# A minibinder against ribosomal silencing factor RsfS

The target was ribosomal silencing factor RsfS from Betaproteobacteria.

Target sequence: MGPEKLAKIAVAALEDVKGRDIRAFNVRKMTALFDKVIIASGDSNRQVRALANNVCEEVRKAGGKVYSTEGGQAGEWVLVDLGAVVVHVMQPAVRQYYNLEEIWGTPQRPAPRKSPVRKTAASGTGTAARRKAR

Starting binder sequence: HHLMTSMEAFRFIIDVFSYIEDNDFTREEKEEILEEAKEILEENKASRTLMILFLAFAEVALNQ

Structure prediction before any mutation:
């Protein structure tokens, strides 16, 4: 099963159990290890577990494979490994604390630090225009 | 002796990534930190899925 269909099934399964703030990220350009990350919230330990369980059930019903689930007992965070797709289900406070969207998506940070002129003096190599700062 | 739970390993992975992101390490320094983190996760018998997640985060950290 392709990652697009797998992600669609997982999102639908999360919606069926009233998962909140469901976000899907294409991470293919950031890593070779999987294609998509899905993040969703549940309001209670029970709902987080129910969300994760329904993802597993619907993926299996559609002929997909569930490789593992992690966490789960406390219900604060559950990770579902679908192979090409990884699903995180968390309570909102846990989701905010870990801020996974910053890693996989668009950060809420100020202007990007990718500017060559922001290279550190520690390396001793700045842009040519920066000799004066030394 | 005491093994990390899945939640503790996940938190450790995020903490390592944040540590690298919050500092201006060279690539070589990042590689050393990530290798030490990998050894810790292996000693704690982190699951295959958590190891894959760690390696994905490491890939992101090294390409910044």
């Amino acid at each position: 099963m392709g990652p697009e269909k797998l992600a669609k099934i997982a999102v639908a399964a999360l919606e069926d159990v009233k998962g909140r703030d469901i976000r899907a990220f294409n991470v293919r350009k950031m890593t070779a290890l999987f294609d998509k990350v899905i993040i969703a919230s549940g309001d209670s330990n029970r709902q987080v577990r129910a969300l994760a369980n329904n993802v597993c059930e619907e993926v299996r019903k559609a002929g997909g494979k569930v490789y593992s689930t992690e966490g789960g007992q406390a219900g604060e965070w559950v990770l579902v490994d679908l192979g090409a797709v990884v699903v995180h289900v968390m309570q909102p406070a846990v989701r905010q604390y870990y801020n996974l969207e910053e890693i996989w998506g668009t950060p809420q940070r100020p202007a990007p630090r990718k500017s060559p002129v922001r290279k550190t003096a520690a390396s001793g190599t700045g842009t040519a225009a920066r000799r004066k700062a030394r | 002796h005491h093994l990390m739970t899945s939640m503790e390993a996940f938190r450790f992975i995020i903490d390592v990534f944040s540590y690298i992101e919050d500092n201006d390490f060279t690539r070589e320094e990042k590689e050393e930190i990530l290798e030490e983190a990998k050894e810790i996760l292996e000693e704690n018998k982190a699951s295959r899925t958590l190891m894959i997640l760690f390696l994905a985060f490491a890939e992101v950290a090294l390409n910044q």

All structures and binding effects described here were computed rather than measured.

## Beside the target's I103 and W104

Trial 1 made F57L in the binder, which underperformed the starting design in silico. F57, on binder helix 3, rested against the target's I103 and W104, and leucine reached both from a shifted pose. The smaller side chain may have covered them less well in this background, although the contacts alone did not explain the loss.

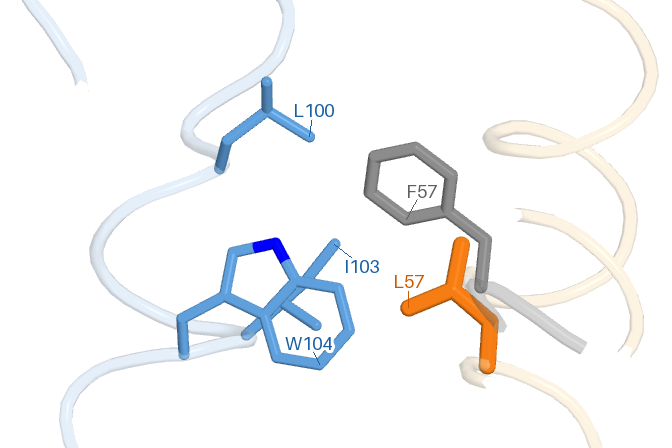
F57L beside target L100, I103 and W104, with the old side chain in gray, the new one in orange and target residues in blue. Dashes in these pictures mark polar contacts in a single prediction; the description keeps to bonds found in a majority of the models.

Trial 2, F17Y, was far superior to the start by the score and became the running best. On binder helix 1, tyrosine met the target's I103 just as phenylalanine had, while the pose shifted and binder T49 drew away from target L79. An aromatic ring with a polar tip may suit a partly exposed site, but no new hydrogen bond to the target appeared to account for the gain.

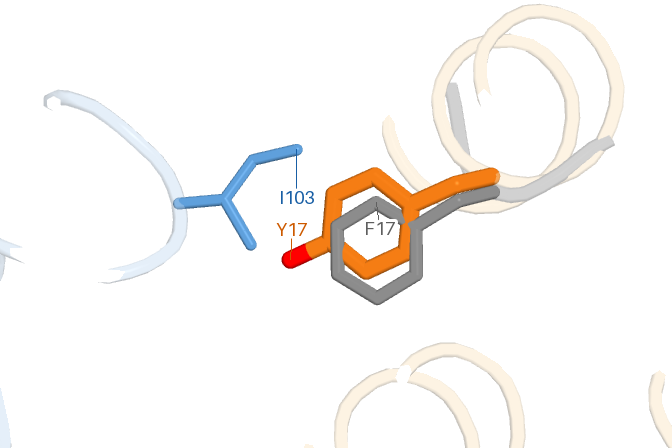
F17Y next to target I103.

## Across the hydrophobic patches

Trial 3 combined F10V+Y17W+A56L and greatly underperformed the running best in silico. Binder F10 had sat among the target's W77, H88, Y98 and L100, Y17 against target I103, and A56 against target T31 and F34. The variant could not be placed reliably on the target. A cavity at position 10 or crowding at 17 or 56 was plausible, but the mutations could not be judged separately.

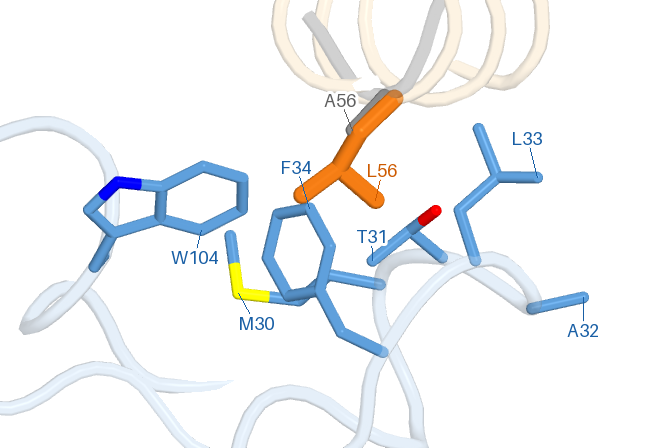
A56L, with the variant laid onto the earlier design's pose, near target M30, T31, A32, L33, F34 and W104.

With I52Y, trial 4 was far inferior by the score. I52, on binder helix 3, had lain against L33 and F34 in a target loop, whereas tyrosine kept only F34. Binder T49 regained target L79 in the shifted pose, which evidently did not compensate. The long, polar-tipped ring probably fitted this greasy spot less well than branched isoleucine.

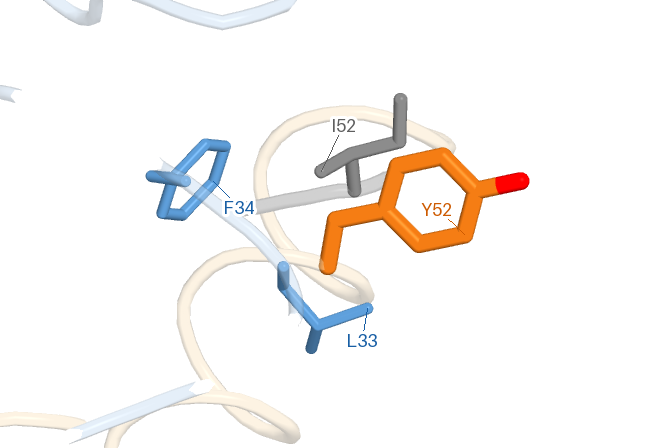
I52Y beside target L33 and F34.

Trial 5 returned to F57L, now alongside Y17, and outperformed the running best in silico, so both mutations were carried forward. Phenylalanine had touched the target's I103 and W104; leucine kept only W104, and binder T49 recovered target L79 as the pose shifted. Only binder position 17 distinguished this comparison from trial 1, which suggested that positions 17 and 57, both near target I103, jointly influenced how the helices settled.

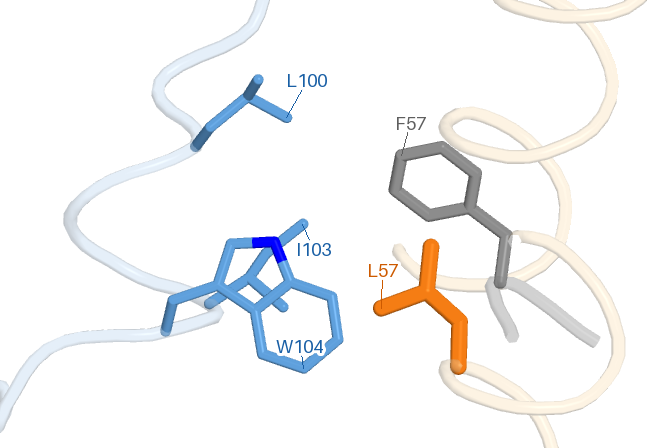
F57L near target L100, I103 and W104.

In trial 6, F10W underperformed by a wide margin in silico. On binder helix 1, tryptophan retained the target's W77, H88 and L100 but lost Y98. Contacts along binder helix 3 changed too: L53 picked up target F34 and L79, L57 gained target I103, and A56 left target L33. The larger ring apparently could not be housed without reseating the binder.

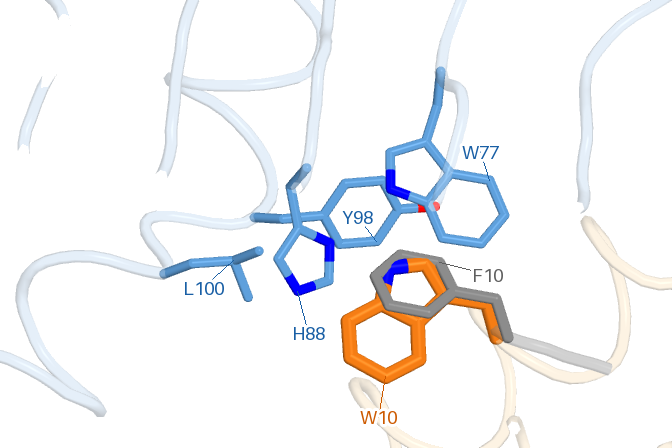
F10W among target W77, H88, Y98 and L100.

## Binder helix 2 and the target's tyrosine pair

Trial 7, E35S, came out about level with the running best by the score and was not kept. Neither glutamate nor serine at this position on binder helix 2 made lasting contact with the target. The pose shifted, but removing a charge outside the interface seemed to matter little.

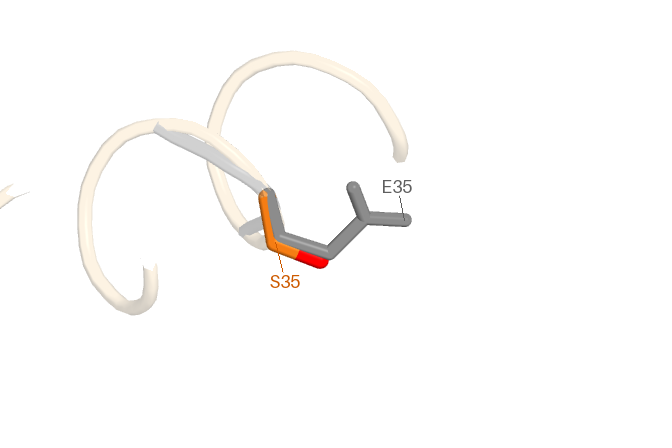
E35S, with the old binder laid onto the new pose and no target residue near enough to draw.

Trial 8 introduced I14W, which proved far inferior by the score. I14, on binder helix 1, had nestled against the target's Y98 and L100. Tryptophan stayed on Y98 and hydrogen-bonded to its backbone, but gave up L100, while binder L57 gained target I103. The likely lesson was that an added hydrogen bond did not repay the loss of a compact hydrophobic fit.

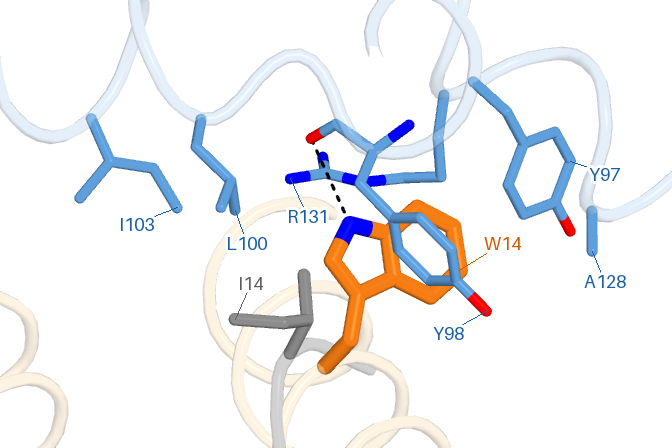
I14W with target Y97, Y98, L100, I103, A128 and R131.

R11D, in trial 9, roughly matched the running best in silico and was set aside. On binder helix 1, arginine had hydrogen-bonded to the target's Y97 and leaned on both Y97 and Y98. Aspartate touched only Y98 and moved the hydrogen bond there, while binder S6 settled against target E70. Since a tyrosine hydroxyl can donate or accept hydrogen bonds, this site may have tolerated either charge.

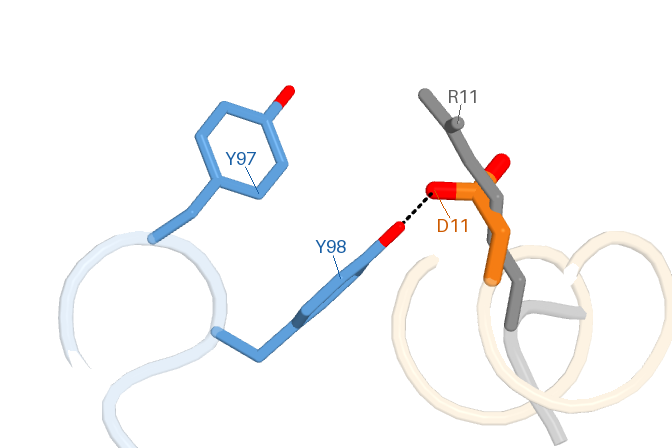
R11D beside target Y97 and Y98.

## The target's T31 loop and the interface rim

Trial 10 made D22T+L55F+A56L and was far inferior by the score. Binder D22 had formed a salt bridge with target R113, L55 had grazed target L33, and A56 had tucked against target T31, L33 and F34. No dependable arrangement of the complex emerged for the variant. A56L was shared with trial 3, making crowding against this loop a reasonable suspicion, but it was never tested alone, and the other mutations could also have been responsible.

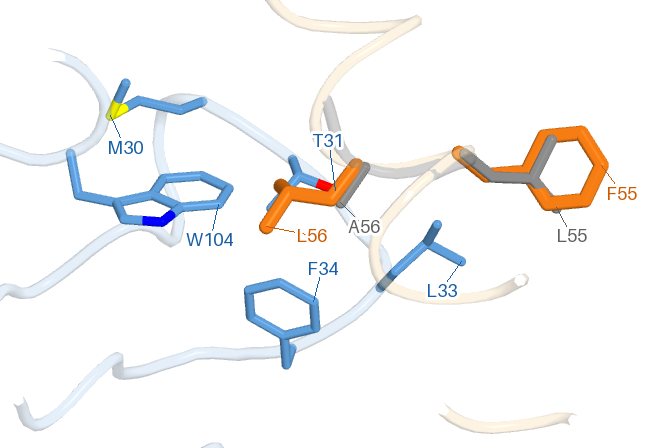
A56L and L55F, with the variant laid onto the earlier design's pose, near target M30, T31, L33, F34 and W104.

In trial 11, E59L heavily underperformed in silico. From binder helix 3, glutamate had rested on the target's T31 and hydrogen-bonded both to that residue and to the backbone of target A32. Leucine, whose side chain cannot form such bonds, held no persistent contact, and the binder adopted a different pose. The glutamate probably helped to register the helix against the loop.

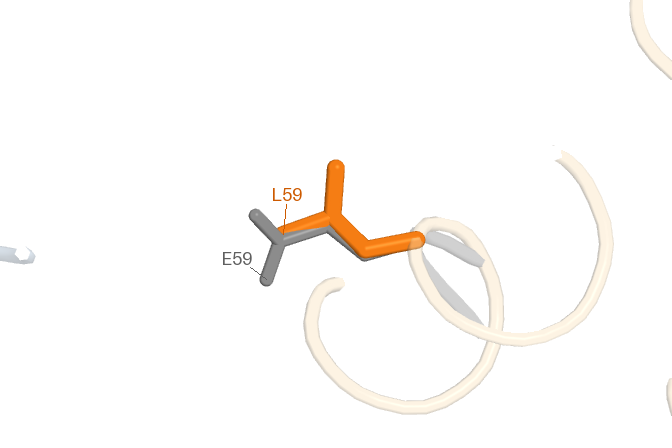
E59L, with the old binder laid onto the new pose and no target residue within drawing range.

Trial 12, F25Y, was essentially tied with the running best by the score and was not retained. F25, in a binder loop, had only brushed the target's R130, and tyrosine found no stable partner on the target. The same added hydroxyl that helped at position 17 thus made little difference at this apparently peripheral site.

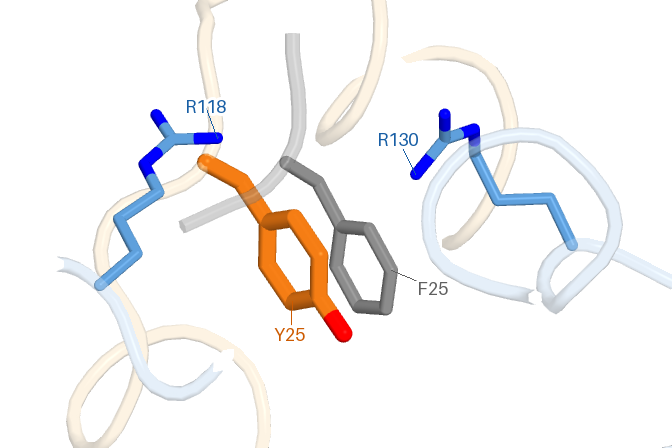
F25Y with target R118 and R130.

Trial 13 tested R11F, which underperformed in silico. Phenylalanine kept the target's Y98 but lost arginine's contact and hydrogen bond with Y97. Binder M7 also left target Y98, and binder E59 lost its bond to the backbone of target A32. Taken with the neutral R11D, this suggested that hydrogen bonding mattered more at position 11 than added aromatic surface.

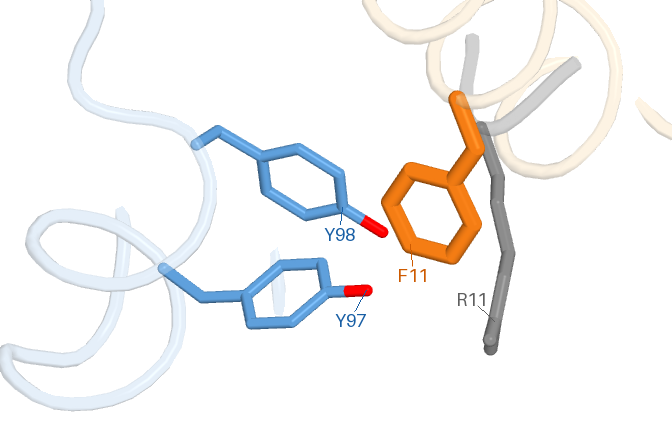
R11F beside target Y97 and Y98.

## The target's strands and binder helices 1 and 3

With S47D+T49V+I52V, trial 14 was far inferior by the score. Binder loop residue S47 had hydrogen-bonded to target E70; aspartate bonded to target S68 instead and brought a negative charge up against E70. At binder position 49, valine preserved contact with target E70, L79 and D81 but lacked the hydroxyl that had bonded to S68 and D81. Binder V52 kept target F34 and lost L33, as Y52 had. Each change offered a plausible cost, and none was isolated.

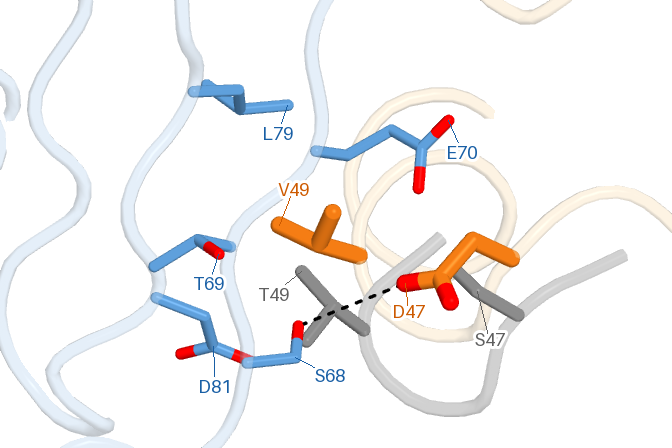
T49V and S47D with target S68, T69, E70, L79 and D81.

Trial 15 combined R11D+E21S+L55I, outperformed the running best in silico and replaced it. Binder D11 again exchanged a hydrogen bond to target Y97 for one to Y98, position 21 had no lasting target contact before or after, and I55 sat against target L33, which leucine had only skimmed. Elsewhere, binder S6 and L57 gained contact with target E70 and I103, respectively, while binder E59 kept only its hydrogen bond to target T31. Better coverage of L33 was an appealing explanation, since R11D alone had been neutral, but no single mutation could be credited.

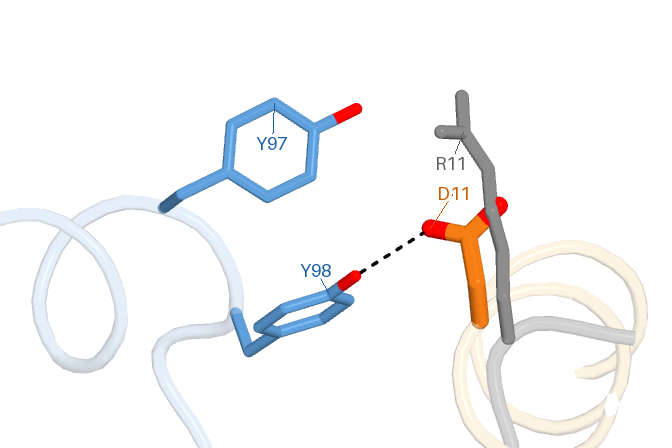
R11D next to target Y97 and Y98.

In trial 16, F10S greatly underperformed the new running best in silico. Serine maintained none of phenylalanine's contacts with the target's W77, H88, Y98 and L100, and the binder took up another pose. With both a small polar residue and the larger tryptophan faring badly, this pocket appeared to favor a hydrophobic group about the size of phenylalanine.

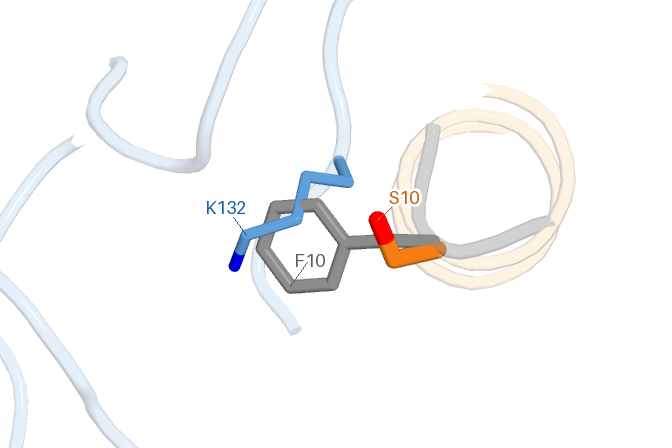
F10S, with the old binder laid onto the new pose and target K132 drawn.

Trial 17, A56S, was about equal to the running best by the score and was not adopted. Serine lay against the target's T31 and F34 as alanine had, and binder E59 recovered its close contact with T31 and its bond to the backbone of target A32. A small polar side chain was therefore tolerated, consistent with size mattering more than polarity here.

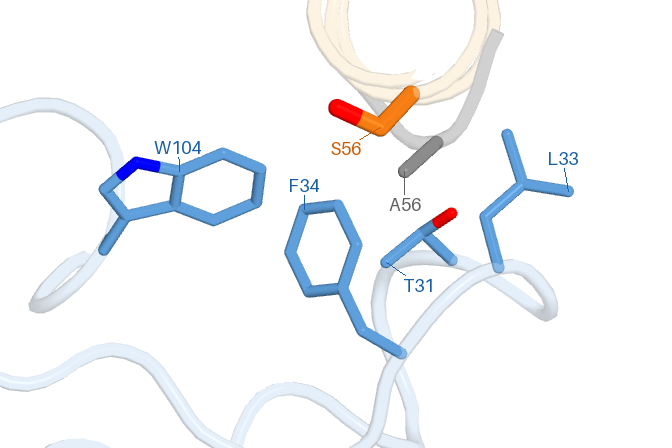
A56S among target T31, L33, F34 and W104.

## The whole interface

The best design overall came from trial 15 and carried R11D+F17Y+E21S+L55I+F57L. It far outperformed the start in silico, and its interface was predicted with confidence.

Final binder sequence: HHLMTSMEAFDFIIDVYSYISDNDFTREEKEEILEEAKEILEENKASRTLMILFIALAEVALNQ

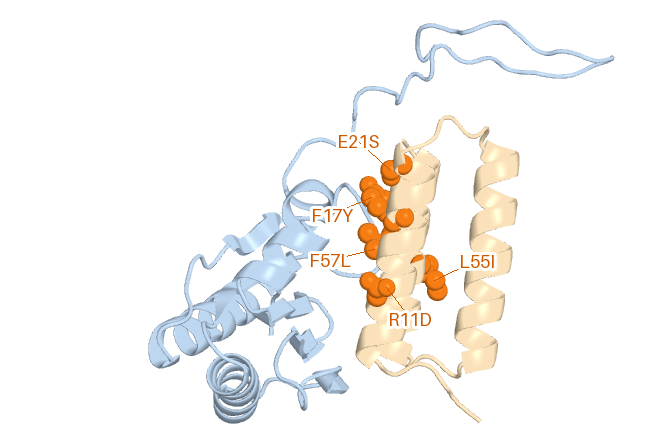
The whole final complex, with the target in pale blue, the binder in pale orange and side chains that differ from the start as orange spheres.

On binder helix 1, the predictions favored closely sized hydrophobic side chains: phenylalanine at 10 among target W77, H88, Y98 and L100, and isoleucine at 14 against target Y98 and L100. Tyrosine was preferred at 17, beside target I103, and with it in place, leucine at 57 on helix 3, against target I103 and W104. Facing the target loop from M30 to F34, the best design offered isoleucines at 52 and 55, the latter never tested alone, and a small residue at 56, where alanine or serine served.

Around this core, the predictions favored hydrogen-bonding partners: glutamate at binder position 59 for target T31, and arginine or aspartate at 11 for the target's tyrosine pair. Hydroxyls at binder positions 47 and 49 appeared to suit target S68, E70 and D81, though that evidence came from a combined trial.

The binder changes to avoid, on these predictions, were tryptophan at 10 or 14, serine at 10, tyrosine at 52, and hydrophobic replacements at 11 or 59. Less certainly, they also argued against bulk at 56 and a negative charge beside the target's E70.